The target was the copper amine oxidase-like N-terminal domain-containing protein from Caldanaerobacter subterraneus.

Target sequence: MLDISEEYGKAYVEDGKIFVPLWAIIEKLNGEIYWNDLKKRINIRYNNTEIELQLGKNLYTKNEEIFSMEVFPRAENNRTYVPLEFLIEGLGVKVNYTIGEGKTVLSIEEDSAEQL

Starting minibinder sequence: QLPPPTETVTDPEELSELLDVLELAFPDIYDKLLPTLKVQAFDDGDKRYYYFTFRIKGSPYLLIVEIIRTPIGTDSKGKPLYRYRVKKRYVPLQ

Folding the sequences together gives this model.
């Protein structure tokens, strides 16, 4: 279980959707994340998953397939935010969060098939 | 063997998403693809197949693309969400 503290950016809610700081989360998961300035894309490698994202676009690549999502990645306060659903469906992780003392704490588990 | 019947895609939202799929699939050459006015599609079960033939600016090749759209669920407003698989083939013009 990985806990993401607010020091890496705070999750926020917009229109009932939770948005989370992408860079901090990937780094805490020991994934690789890069900005490709020539293609204007965010590249992610995590376990056996390779993803390309675009700011302002609701499509992403996952292992040479393309998936749609309801909302899109966006920049806020010089940080990239993604919908929580992207972490779950795109990266296959479990996400828990707790609200208390005027802050939100995200806890992320790998959704590993430890029974396999 | 007759080819499956196809239809021209006219829905602007569908066309816009297909263009986004193409840009994502072909980032290095997307700006060099010469536009096509017609996109041919057919349905097979819950999947939808799209066929494109592009000329590539400054290239001796055509790009032939098949896009396969598969539903994967719905969003919070009941709108379908999709997975796209892109198959490509480069064919010489000569």
């Amino acid at each position: 279980m990985l806990d993401i503290s607010e020091e890496y950016g705070k999750a926020y809610v917009e229109d009932g959707k939770i948005f989370v700081p992408l860079w901090a989360i990937i780094e805490k998961l020991n994934g690789e994340i890069y900005w490709n300035d020539l293609k204007k894309r965010i590249n992610i490698r995590y376990n056996n998953t390779e993803i390309e994202l675009q700011l302002g676009k609701n499509l992403y690549t996952k292992n040479e397939e393309i998936f749609s999502m309801e909302v899109f990645p966006r920049a806020e306060n010089n940080r990239t935010y993604v919908p929580l659903e992207f972490l779950i469906e795109g990266l296959g992780v479990k996400v828990n969060y707790t609200i208390g003392e005027g802050k939100t704490v995200l806890s992320i588990e790998e959704d590993s098939a430890e029974q396999l | 063997q007759l080819p499956p019947p196809t239809e021209t895609v006219t829905d602007p939202e569908e066309l816009s998403e297909l263009l986004d799929v193409l840009e994502l699939a072909f980032p290095d050459i997307y700006d060099k693809l010469l536009p096509t006015l017609k996109v041919q599609a057919f349905d097979d079960g819950d999947k939808r197949y799209y066929y494109f033939t592009f000329r590539i600016k400054g290239s001796p090749y055509l790009l032939i693309v098949e896009i396969i759209r598969t539903p994967i669920g719905t969003d919070s407003k009941g709108k379908p969400l999709y997975r796209y698989r892109v198959k490509k083939r480069y064919v010489p013009l000569q």

All structures and effects described here came from computation, not from experiment.

## Step 1: K47R, S76A, R85I

In the starting binder, loop residue S76 hydrogen-bonded to target K17 and E70, R85 on strand 4 formed a salt bridge with target E65, and K47 made no lasting contact. With all three substituted, predicted affinity fell sharply, and no reliable complex could be modelled. Losing the serine hydroxyl, the arginine charge or both was the likely cause. The starting design remained the running best.

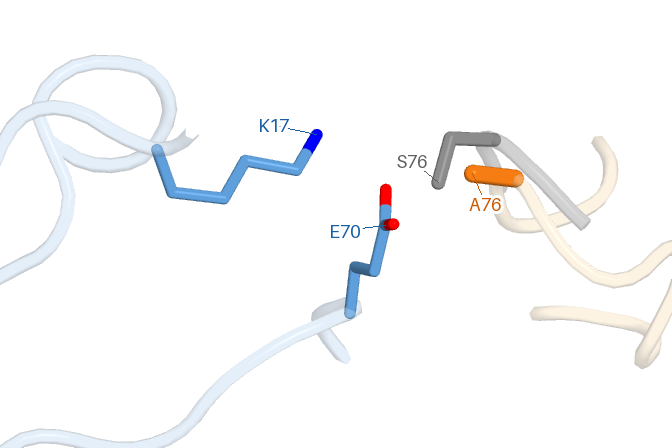
S76A beside target K17 and E70, with the old side chain in gray, the new one in orange and target residues in blue. Throughout, dashed lines are the polar contacts of just the one model drawn; the discussion ignores those that don't recur across predictions.

## Step 2: E17D, D28E, S76A

The binder's E17 rested against target L59, D28 grazed target K39, and S76 bonded to target K17 and E70. Predicted affinity fell steeply, again leaving the binding mode uncertain. S76A was common to this step and the previous one, which cast suspicion on it without isolating it.

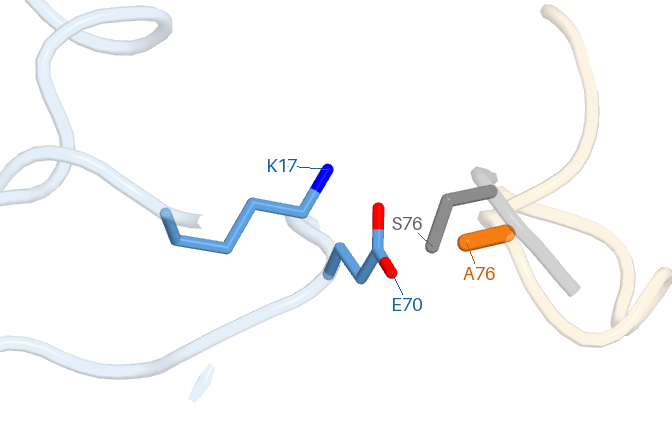
S76A with target K17 and E70.

## Step 3: E23K, A25M, I72V

On binder helix 1, E23 made a hydrogen bond involving backbone with target R41, and A25 just reached target I66. I72 brushed target F67 and S68. This combination lowered predicted affinity and was dropped. K23 kept the bond and M25 packed against I66, but V72 lost touch with the target, as did binder P27 with target K39. A lysine near target R41 and K57 may have been repelled.

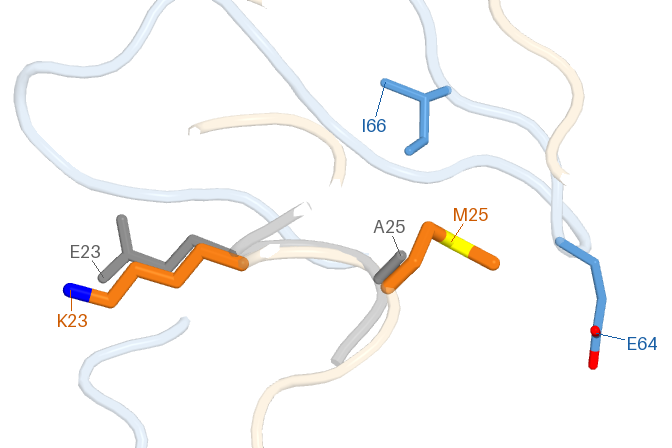
E23K and A25M with target E64 and I66.

## Step 4: S76T, L81M, R83D

Alongside the hydrogen-bonding S76, this step changed binder L81, which lay against target M69, and R83, which packed on target F67 and paired with target E65. A large fall in predicted affinity followed, with no dependable placement of the binder. Aspartate at 83 would face a like charge in E65, and threonine, despite its hydroxyl, might have been too bulky for the loop.

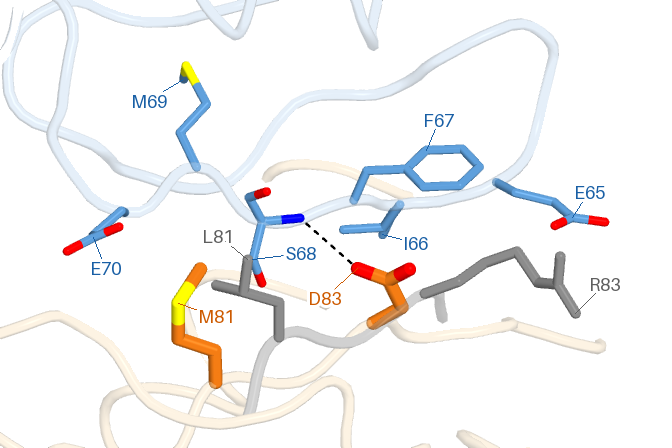
R83D and L81M with target E65, I66, F67, S68, M69 and E70.

## Step 5: P27A, R83L, Y84K

Binder P27 touched target K39, and R83 contacted target E65 and F67. Y84 paired backbone to backbone with target I66 and packed against it. Predicted affinity fell a long way, and the complex could not be modelled with confidence. Leucine cannot form a salt bridge, and lysine probably made a poor neighbour for the nonpolar I66.

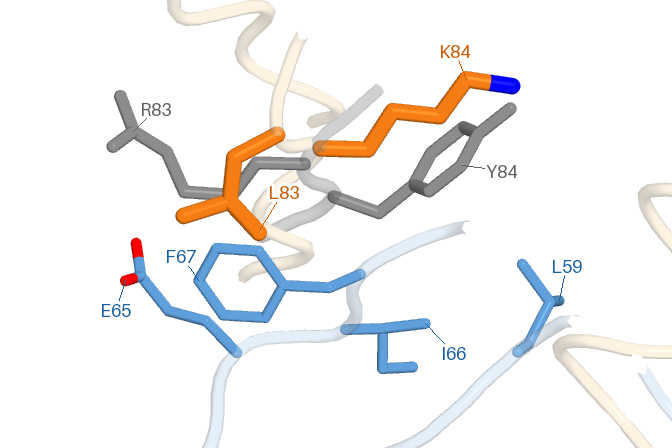
R83L and Y84K laid onto the earlier design's pose, with target L59, E65, I66 and F67.

## Step 6: L24F, K32R, F54L

L24, on binder helix 1, nestled among target R41, Q54, L59, Y60, T61 and I66. Binder K32 and F54 had no regular target partners. Predicted affinity rose, and the variant became the running best.

F24 occupied much the same site, giving up Q54 and adding a backbone hydrogen bond with R41. The helix's other contacts shifted: E23 took over from D20 in a salt bridge to target K57, while E17 and V21 stopped packing on L59. Binder R32 and L54 stayed out of contact, so a better fit of the broad aromatic ring was the likeliest explanation, though indirect help from those two remained possible.

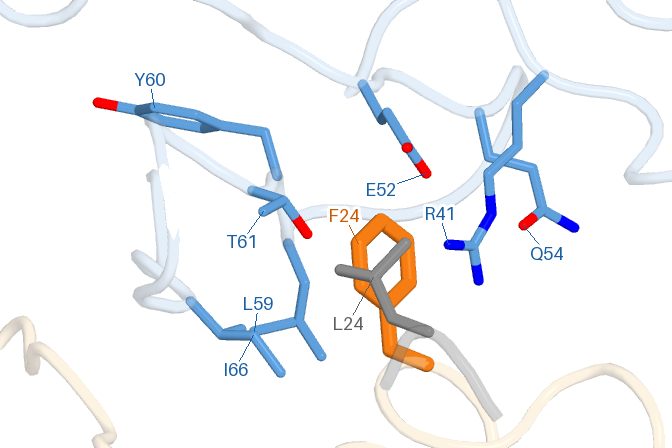
L24F with target R41, E52, Q54, L59, Y60, T61 and I66.

## Step 7: F24L, A25R, L81Q

Binder F24 lay in the site around target L59 and I66, A25 skimmed I66, and L81 packed on target M69. Against the new running best, predicted affinity fell heavily. L24 lacked the bond to target R41, R25 hardly reached I66, and the salt bridge from binder E23 to target K57 disappeared. Q81 added hydrogen bonds to target S68 and the M69 backbone, but these apparently could not offset the losses.

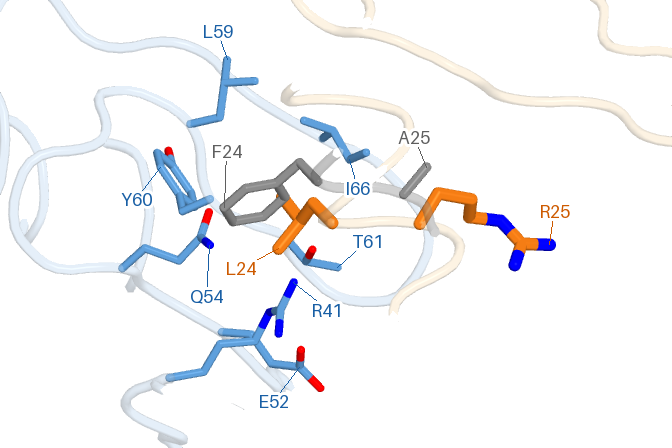
F24L and A25R with target R41, E52, Q54, L59, Y60, T61 and I66.

## Step 8: F24L, S76A, R85I

These substitutions affected the binder's aromatic contact at F24, the bonds from S76 to target E70, and the salt bridge from R85 to target E65. The fall in predicted affinity was large, and no trustworthy pose emerged. As in step 1, S76A and R85I together may have stripped away too much polar anchoring.

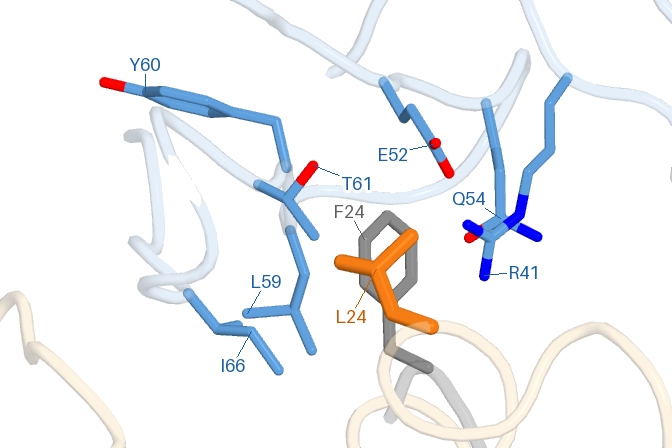
F24L with target R41, E52, Q54, L59, Y60, T61 and I66.

## Step 9: V21Y, D75K, V86I

Binder V21 lightly touched target L59 and I66, and V86 lightly touched I66. D75 sat against target E70 despite their matching charges. Predicted affinity fell sharply, with no convincing model of the complex. Lysine at 75 might have been expected to attract E70, but any such benefit was outweighed. The much larger tyrosine could have crowded the helix, although there were no reliable contacts to confirm this.

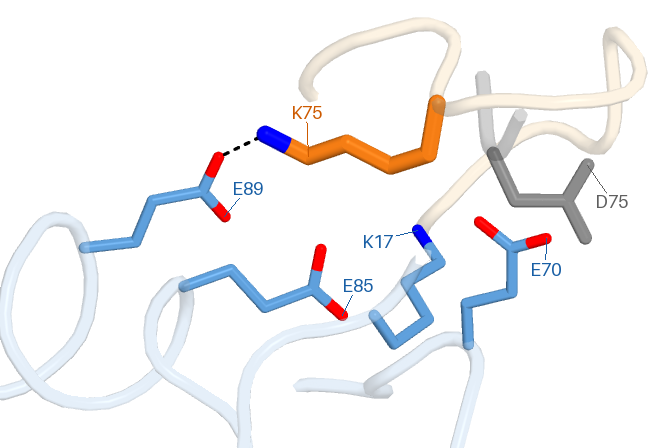
D75K with target K17, E70, E85 and E89.

## Step 10: E23D, Y84R, R85M

Binder E23 and R85 formed salt bridges with target K57 and E65 respectively, while Y84 lay along target I66. Here predicted affinity fell far below the running best, and the pose was unresolved. Aspartate preserved the charge at 23, so the likelier culprits were the loss of charge at 85 and, echoing step 5, a basic residue beside I66.

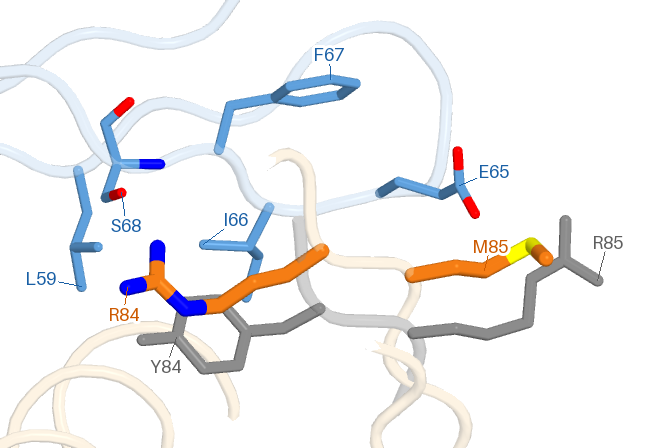
Y84R and R85M laid onto the earlier design's pose, with target L59, E65, I66, F67 and S68.

## Step 11: F24A, I56L, I72L

Binder F24 spanned target R41, L59, Y60, T61 and I66, I72 leaned on target F67, and I56 had no stable contact. The result was a fall in predicted affinity. L72 still met F67, but A24 reached only I66, probably leaving the site underfilled. Binder D20 regained its salt bridge to target K57 and E23 bonded to R41, which may have cushioned the loss.

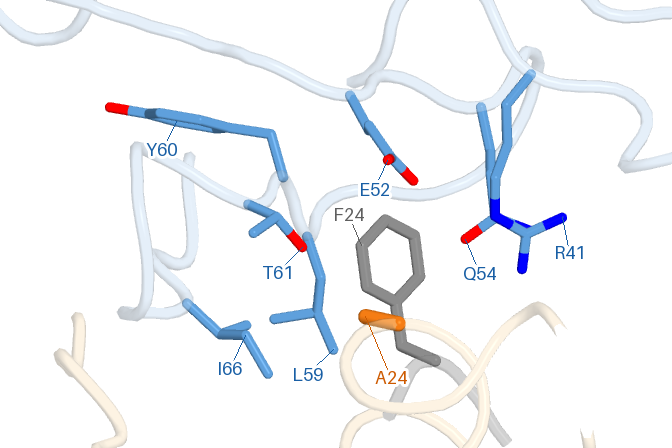
F24A with target R41, E52, Q54, L59, Y60, T61 and I66.

## Step 12: F24L, R83A, R85I

Together with the ring of F24, this step replaced both binder arginines that paired with target E65. Predicted affinity fell, though less than in step 8. A83 still touched target F67 and I85 packed on E65, but both salt bridges were gone. The variant differed from that of step 8 only in carrying R83A instead of S76A, suggesting that the serine was harder to spare than this arginine.

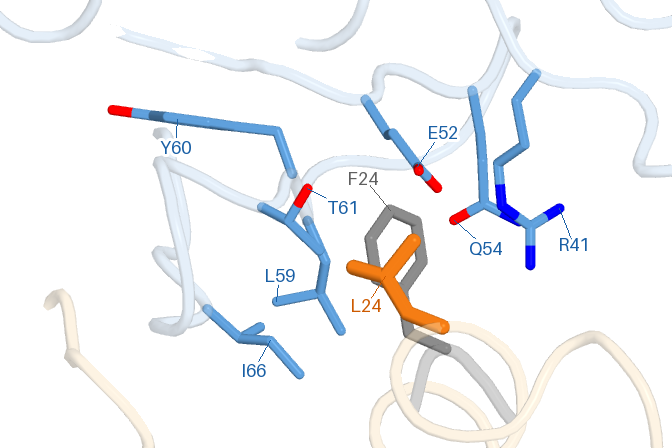
F24L with target R41, E52, Q54, L59, Y60, T61 and I66.

## Step 13: P4H, D20N, E23D

Binder P4 made no consistent contact, D20 only grazed target L59, and E23 formed the salt bridge with target K57. The three substitutions raised predicted affinity and were carried forward in a new running best.

N20 hydrogen-bonded to target N58, and the shorter D23 kept the bridge to K57. Binder F24 now packed on K57 in place of target T61, and P27 left target R41. Since H4 stayed clear of the target, the gain probably came from the helix: a neutral amide suited N58, and one acid sufficed for K57. The individual contributions were not separated.

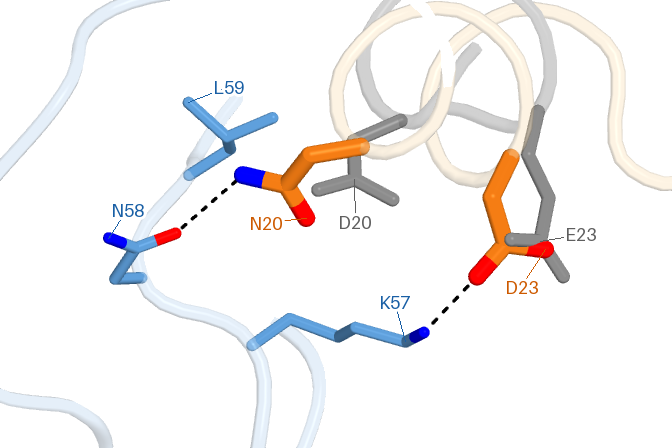
E23D and D20N with target K57, N58 and L59.

## Step 14: D75G, L81N, R85K

Binder D75 packed against target E70, L81 against target M69, and R85 paired with target E65. Predicted affinity fell markedly. N81 contacted target S68 and M69, but G75 and K85 scarcely reached their old partners. Binder R83 also lost its salt bridge, and N20 its bond to target N58. Lysine retained the charge at 85 but seemed to lack arginine's reach.

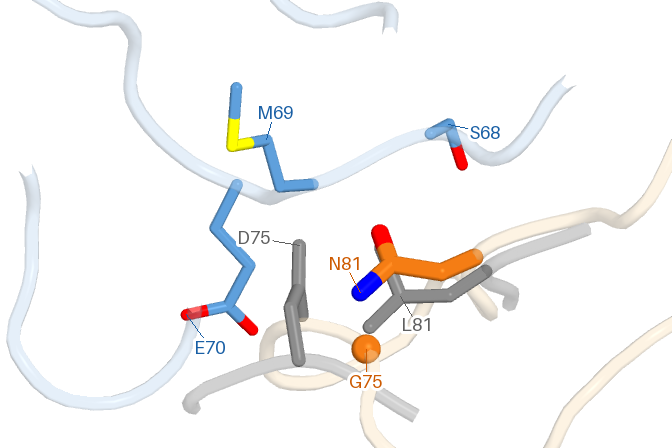
L81N and D75G with target S68, M69 and E70.

## Step 15: N20L, Y84W, V86Y

Binder N20 bonded to target N58, Y84 paired with target I66, and V86 lay at the edge of I66. There was a steep fall in predicted affinity. W84 preserved the backbone pairing and packing, and Y86 added packing on I66, while L20 lost the hydrogen bond and only brushed target L59. That bond may have mattered, but the contacts did not fully explain so large a fall.

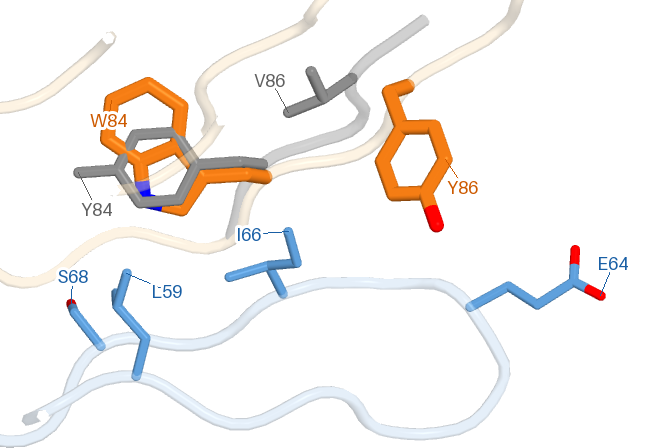
Y84W and V86Y with target L59, E64, I66 and S68.

## Step 16: F24I, R83A, R85K

Binder F24 bonded to target R41 and packed from target K57 across to I66, while R83 and R85 both engaged target E65. Predicted affinity fell with these substitutions. I24 packed nearby but lost R41 and K57, and neither A83 nor K85 bridged to E65. Binder N20 switched from target N58 to K57, and D23 gained bonds to target R41 and Q54, apparently without making up the difference.

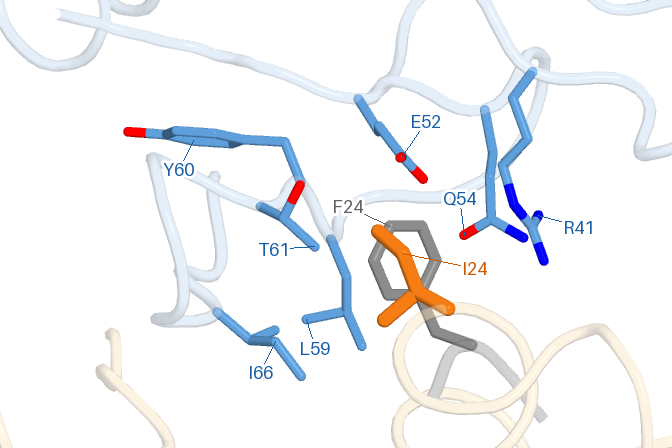
F24I with target R41, E52, Q54, L59, Y60, T61 and I66.

## Step 17: V9L, F24L, S76P

Binder V9 had no persistent contact, F24 filled the site beside target L59, and S76 hydrogen-bonded to target E70. Predicted affinity fell greatly, and the binder could not be placed reliably. Proline lacks both a hydroxyl and a backbone NH. Other F24L variants had kept a pose, but none lacking S76 had, pointing to the loop as the probable cause.

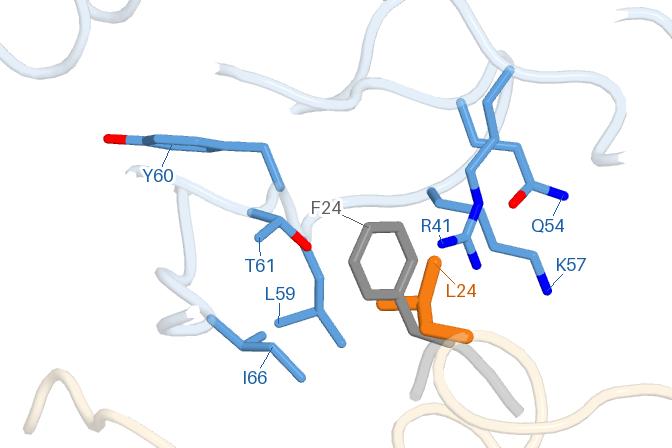
F24L laid onto the earlier design's pose, with target R41, Q54, K57, L59, Y60, T61 and I66.

## Step 18: F24L, R32L, D75N

Binder F24 packed beside target R41 and K57, R32 had no steady partner, and D75 lay against target E70. Again predicted affinity fell by a wide margin. N75 kept its packing without the like charge, but L24 lost R41 and K57. Binder N20 no longer bonded to target N58, nor did D23 bridge to K57. The helix's rearranged contacts probably contributed, although neither of the other substitutions could be excluded.

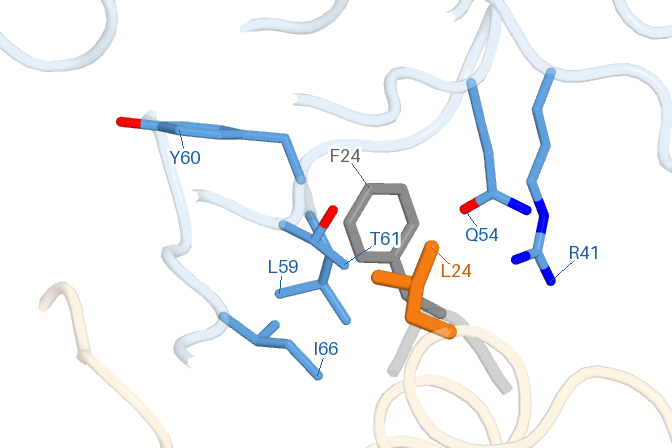
F24L with the old binder laid onto the new pose, beside target R41, Q54, L59, Y60, T61 and I66.

## The resulting design

The best design overall came from step 13, carrying P4H, D20N, E23D, L24F, K32R and F54L. Its interface was modelled with confidence, and its predicted affinity was far above that of the start.

Final sequence: QLPHPTETVTDPEELSELLNVLDFAFPDIYDRLLPTLKVQAFDDGDKRYYYFTLRIKGSPYLLIVEIIRTPIGTDSKGKPLYRYRVKKRYVPLQ

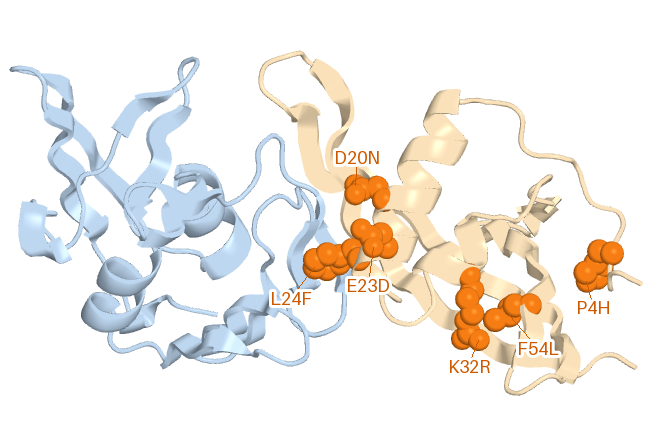
The final complex, with the target in pale blue, the binder in pale orange and side chains that differ from the start as orange spheres.

## What the target wants

On binder helix 1, the predictions favored phenylalanine at 24, against target R41, K57, L59, Y60 and I66. Beside it they favored an amide at 20 for target N58 and an acid at 23 for target K57.

On binder strand 4, the models favored backbone pairing of Y82 and Y84 with target S68 and I66, arginines at 83 and 85 for target E65, and leucine at 81 for target M69. Nearby, they favored a nonpolar residue at 72 against target F67 and serine at 76 to hydrogen-bond with target E70.

The predictions argued against replacing S76, putting smaller aliphatic residues at 24 or basic ones at 84, and giving up the arginines, even for lysine at 85. Every variant that replaced D75 also fared much worse, despite that residue's apparent charge conflict with target E70. Because substitutions always came in groups, these preferences were inferred from recurring patterns rather than from single changes.